User: The target is I-Kappa-B like protein C1.

Target sequence: MERQCSTKSQSWCVRTAEDEENNFMMICRKGNVYELMELAPFISVDGHLLHKYDHRGRQCIHMVALYDRKNAIMKIEILVNMGADINARERNTGNSLLHIAVKTKNYELAEWLCREPTVNLGAINYEHHTAYHMAYYLHDEKMKELLITNRAVCDNPEGIKMSEDDISDFSSDN

Starting minibinder: PTFRVDPEPDASPAARAYLDWYNRAVQAKLDRDPGLLSEDRLRRSEALVARLADFYGRIYEREENQ

Predicted structure:
């Protein structure tokens, strides 16, 4: 931990509430995990930055998932521990974090989200698609298989009757 | 004023390092500007910092070091 945190902290030393917000958002998009962890104890107390929407309808957890693919899991874990809502939706699209993981082809994030017990895997966006539907329409076979294996295929409440996979073939379990 | 979060007895070395850093960082801020951080605000973040330290230790010890 003795790394150059102080140098970056100096550069991002907060002086006003607006400077604090801009620094937090920059670290979410482009900062490293340690910069976020250094800021976390000083930001989380009020909580409202964690839930604030930017002009595109995104909260900090969405920005992390969209812009920092490499560190997304660790940053989201940090943000959720700070009080962020792992099930928050982008306000303009209705996309959940799992939708974003599908859209960005972030298979590690998708798998991680599927294992988190509090994540709503069946969330639908404003186009009425779950993350599985999105993977299907994107023709991402790897993502589809990942979501199926992790049971992130909701019961299709509205019944995508695409010719699709009408695979009701089934040898009943047993 | 002095403010300090102590590690749990079984904290990993990485969690202890994070808390050591945190305690020094807070003390440096208080020394530079004693009114900058209220004790009430620091106390509310104590449980969060303990969780972050534990989380840091688990991440640091993960074998997936991509």

All structures and binding outcomes here are computed, not measured.

The first mutant puts glutamine in place of the binder's Ser45, which grazes target Pro41 and Val45, and leucine in place of Ile59, which rests on target Met74. Is it an improvement?

Model: No, it is predicted to be roughly equal, so the start remains the template, the design to beat. In a shifted pose, Gln45 hydrogen-bonds to target Ser44 and Leu59 meets target Tyr34. Lost packing on target Phe42 may offset these gains.

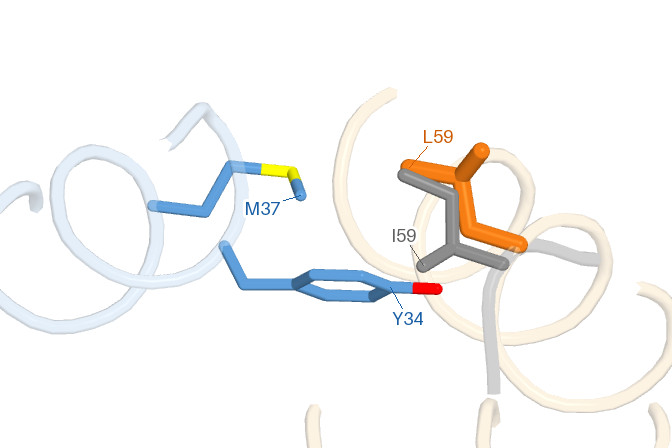
Leucine in place of Ile59 near target Tyr34 and Met37, with the old side chain gray, the new orange and target residues blue. Each close-up shows one of several predicted models, with close polar atoms joined by dashes; some don't hold up in repeat predictions, and the text doesn't count them.

User: Binder Lys29 touches target Phe42, and binder Tyr56 touches target Tyr34 and Met37. Can I order arginine in place of Lys29 and glutamate in place of Tyr56 without losing binding?

Model: No, predicted binding drops, and no reliable pose emerges. A charge may suit that hydrophobic patch poorly, though either mutation could be responsible.

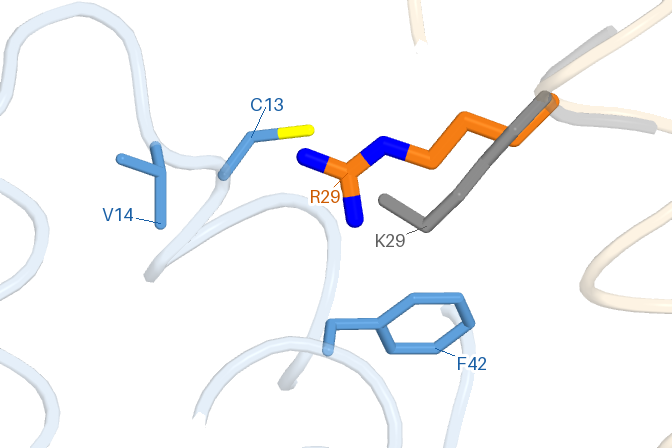
Arginine in place of Lys29, overlaid on the template's pose near target Cys13, Val14 and Phe42.

User: Is tyrosine in place of Leu37, a binder loop residue lying against target Phe42, an upgrade?

Model: Yes, a large predicted upgrade, and it becomes the template. Tyr37 keeps that contact as the pose shifts. Binder Phe3 reaches Phe42, Lys29 leaves it, and Tyr22 engages target Glu38. An aromatic partner probably suits the Phe42 ring.

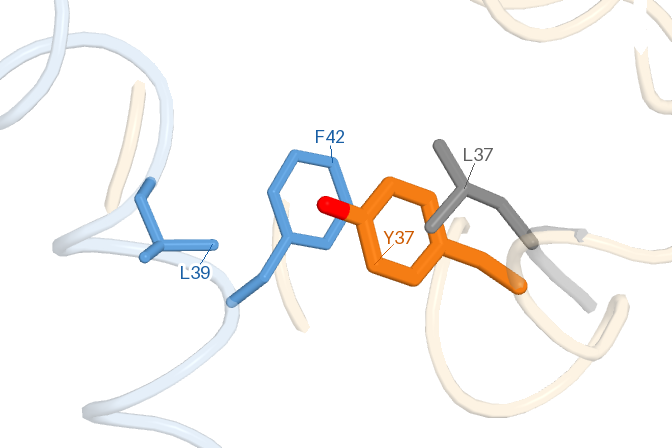
Tyrosine in place of Leu37, near target Leu39 and Phe42.

User: In the binder's first helix, Tyr22 touches target Glu38, Pro41 and Phe42, while Lys29 now salt-bridges to Glu38. Does phenylalanine in place of both improve affinity?

Model: No, predicted affinity drops sharply, with no dependable pose. Phenylalanine can supply neither the salt bridge nor Tyr22's hydrogen bond to the Glu38 backbone, and either loss might matter.

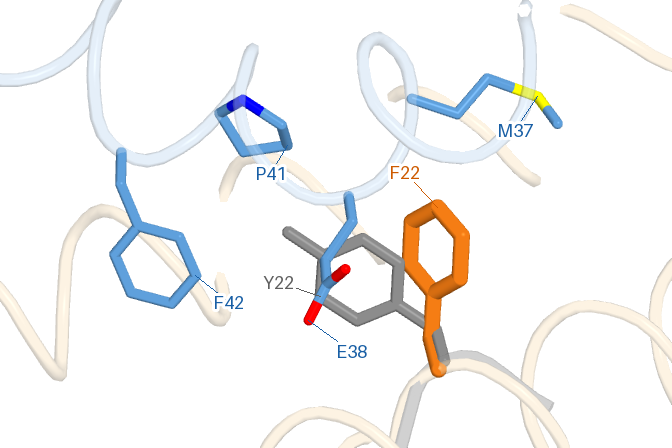
Phenylalanine in place of Tyr22, overlaid near target Glu38, Pro41 and Phe42.

User: In the binder's loop, Asp33 has no steady contact and Tyr37 meets target Phe42. Do glutamate in place of Asp33 and arginine in place of Tyr37 reduce the hold?

Model: Yes, the modelled hold is much reduced, and the placement is uncertain. Removing the ring that helped earlier is the likelier cause.

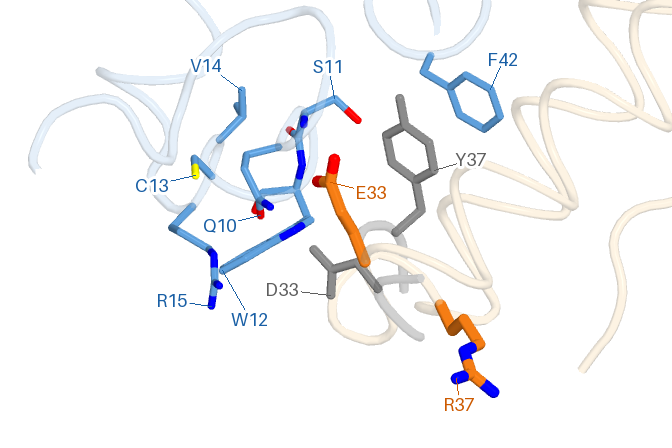
Arginine in place of Tyr37 and glutamate in place of Asp33, overlaid near target Arg15 and Phe42.

User: In the binder's second helix, Arg41 salt-bridges to target Glu20 and bonds to the Phe42 backbone, while Phe55 covers target Glu77, Ile78 and Asn81. Is aspartate in place of Arg41, with tryptophan in place of Phe55, an improvement?

Model: No, a large predicted step backward. The pose moves, and Trp55 keeps those neighbours and adds target Met74, but Asp41 only brushes target Val45. Reversing a charge near an acidic residue plausibly does the damage.

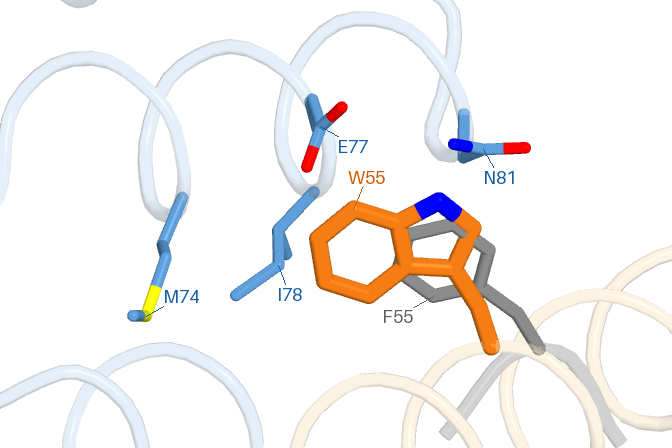
Tryptophan in place of Phe55, near target Met74, Glu77, Ile78 and Asn81.

User: Can I safely order aspartate in place of that same Phe55, with glutamine in place of Tyr56, which leans on target Met37?

Model: No, binding is expected to fall steeply, and no convincing pose appears. Smaller polar side chains probably cannot replace the rings' packing, and aspartate may repel target Glu77.

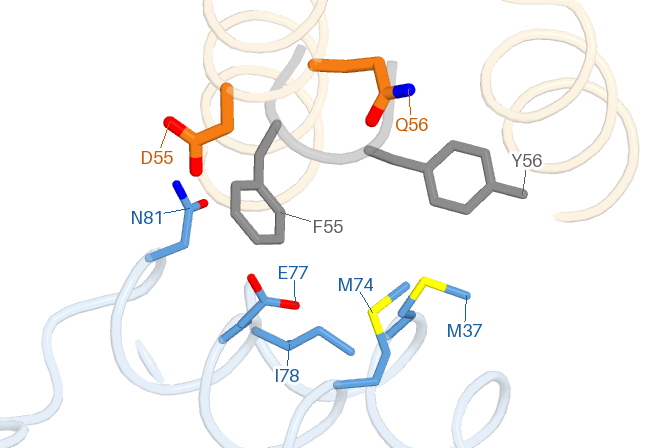
Aspartate in place of Phe55 and glutamine in place of Tyr56, overlaid near target Met37, Glu77 and Ile78.

User: Binder Tyr22 and Lys29 both grip target Glu38. Is leucine in place of Tyr22, with isoleucine in place of Lys29, an upgrade?

Model: No, a severe predicted downgrade, without a trustworthy pose. The salt bridge and hydrogen bond are again removed together, so their importance cannot be separated.

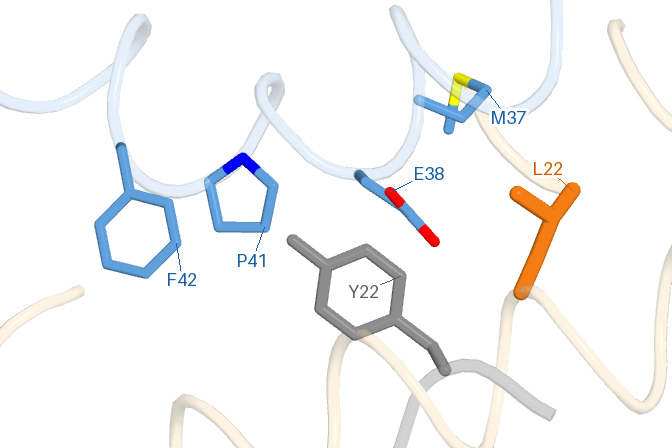
Leucine in place of Tyr22, near target Glu38, Pro41 and Phe42.

User: Binder Tyr37 and Ser45 both touch target Phe42. Do isoleucine in place of Tyr37 and phenylalanine in place of Ser45 improve affinity?

Model: No, computed affinity drops greatly. Ile37 still touches Phe42 and Phe45 meets target Pro41 and Val45, but the pose shifts. Binder Phe3 and Tyr22 leave Phe42, and Arg41 loses target Glu20. The missing loop ring or the added bulk could be responsible.

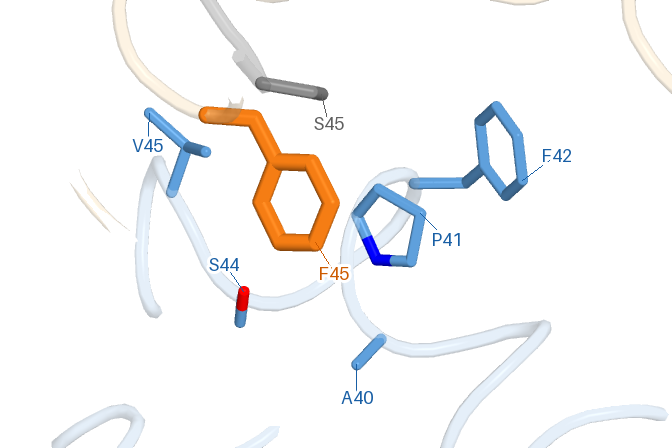
Phenylalanine in place of Ser45, near target Pro41, Phe42 and Val45.

User: Binder Tyr22 spans target Glu38, Pro41 and Phe42, while Glu64, late in the second helix, has no steady partner. Do leucine in place of Tyr22 and valine in place of Glu64 reduce the hold?

Model: No, the predicted hold becomes far firmer, and this is the new template. Leu22 rests against Glu38, and Val64 gains a plausibly helpful hydrophobic contact with target Tyr34. Leucine's acceptance here suggests that replacing Lys29 hurt the earlier Leu22 mutant.

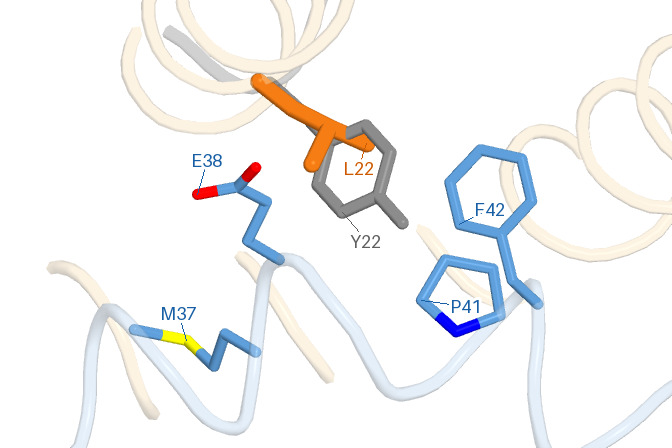
Leucine in place of Tyr22, near target Met37, Glu38 and Pro41.

User: Binder Ala25 touches target Glu38, and Val64 touches target Tyr34. Is proline in place of Ala25, with threonine in place of Val64, an improvement?

Model: No, a big step backward in the predictions. Both contacts persist, and Thr64 adds a backbone hydrogen bond to Tyr34, but binder Lys29 loses its salt bridge. Proline may distort the first helix.

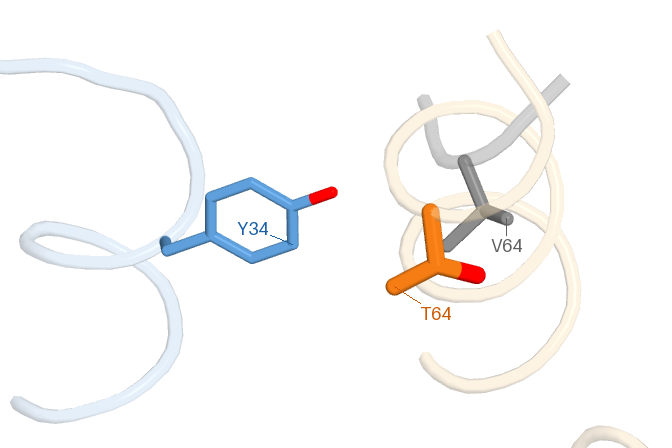
Threonine in place of Val64, near target Tyr34.

User: Binder Arg41 now salt-bridges to target Glu20 and Asp46. Can I order tyrosine in place of Arg41 without losing binding?

Model: No, predicted binding drops heavily. Tyr41 touches target Val45 and hydrogen-bonds to Asp46, but both bridges vanish, as does binder Arg44's bridge to Asp46. This single mutation suggests the acidic pair favors a positive charge.

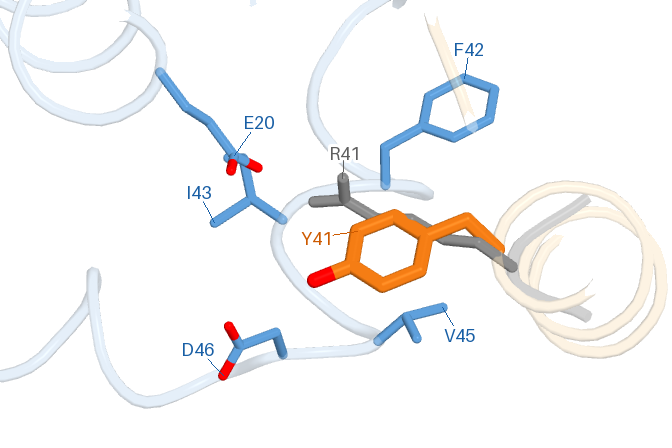
Tyrosine in place of Arg41, near target Glu20, Val45 and Asp46.

User: Midway along the binder's second helix, Leu48 touches target Pro41 and Val45, and Leu52 skims target Asn81. Is tyrosine in place of Leu48, with asparagine in place of Leu52, an upgrade?

Model: Yes, a predicted upgrade, and both enter the template. Tyr48 lies against Pro41 and hydrogen-bonds to target Ser44 and Asn81, while Asn52 also bonds to Asn81. Together they seem to fit this partly polar surface better.

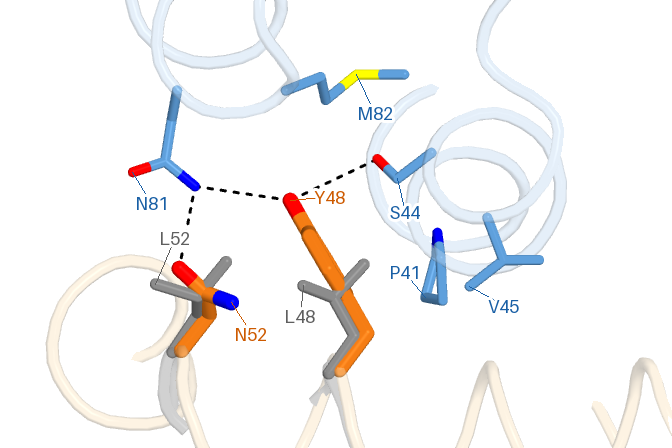
Tyrosine in place of Leu48 and asparagine in place of Leu52, near target Pro41, Ser44 and Asn81.

User: Binder Glu61 has no lasting contact, and Glu63 touches target Val33 and Tyr34. Do aspartate in place of Glu61 and leucine in place of Glu63 improve affinity?

Model: No, modelled affinity is steady, so the template stays. Asp61 remains unengaged, and Leu63 keeps both neighbours and adds target Met74. The contacts do not explain why that brings no gain.

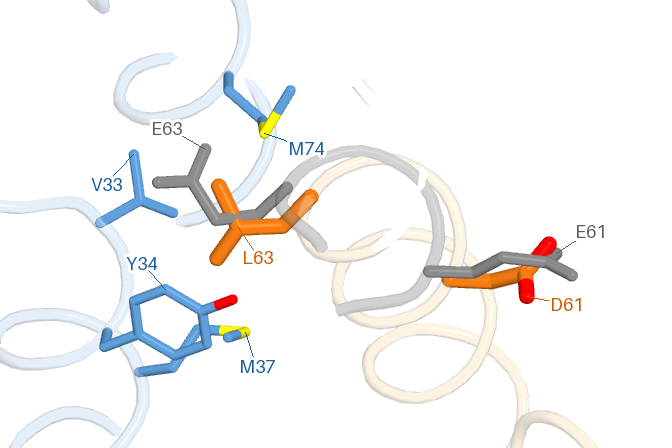
Leucine in place of Glu63 and aspartate in place of Glu61, with target Val33, Tyr34 and Met74.

User: Binder Ser45 touches target Pro41 and Phe42, hydrogen-bonding to the Pro41 backbone. Does alanine in place of Ser45 reduce the hold?

Model: No, the predicted hold is about the same, and the template is kept. Ala45 touches both residues without the bond, so fit may matter more than the hydroxyl.

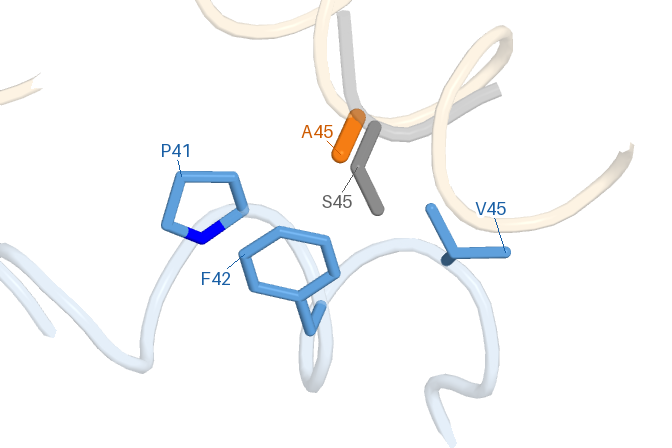
Alanine in place of Ser45, near target Pro41, Phe42 and Val45.

User: Is phenylalanine in place of the binder's Tyr48, which bonds to target Ser44 and Asn81, an improvement?

Model: No, the predictions are roughly equal, and tyrosine stays. Phe48 loses both bonds but still lies against target Pro41 and Ser44, while binder Tyr56 gains a hydrogen bond to Asn81. The ring may suffice, or that new bond may compensate.

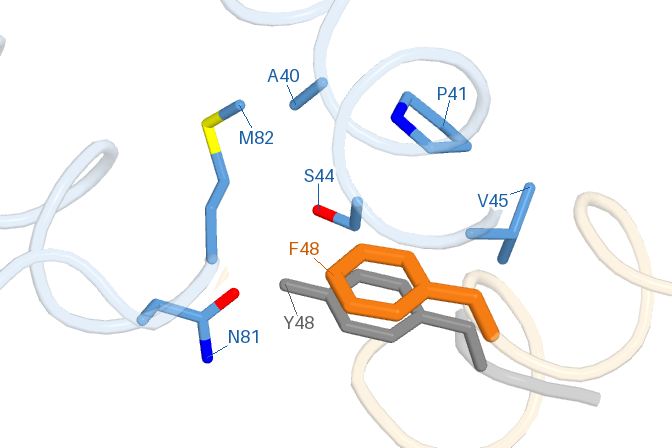
Phenylalanine in place of Tyr48, near target Pro41, Ser44 and Asn81.

User: Which design is best overall?

Model: The template carrying Leu22, Tyr37, Tyr48, Asn52 and Val64 ranks far above the start, with a confidently predicted interface.

Its sequence: PTFRVDPEPDASPAARAYLDWLNRAVQAKLDRDPGLYSEDRLRRSEAYVARNADFYGRIYEREVNQ

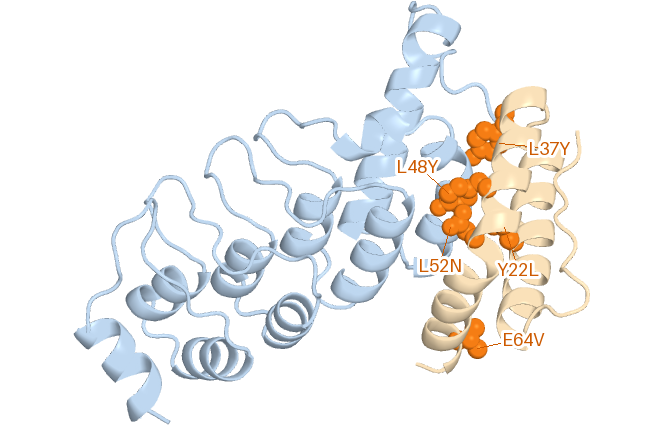
The final complex, with the target pale blue, the binder pale orange and side chains that differ from the start as orange spheres.

User: What does this target want from a binder?

Model: The predictions most clearly favor an aromatic residue at binder position 37 against target Phe42, and arginine at 41 facing target Glu20 and Asp46. Paired mutations also point to lysine at 29 for target Glu38, rings at 55 and 56 over target Ile78 and Met37, and valine at 64 beside target Tyr34. A ring at binder position 48 with asparagine at 52 suits target Pro41, Ser44 and Asn81, and the hydroxyl at either 45 or 48 appears optional.

In the binder, the predictions argue against losing Arg41 and, less certainly, against replacing Lys29, acids at 55 or 56, a bulky ring at 45 and proline within the first helix.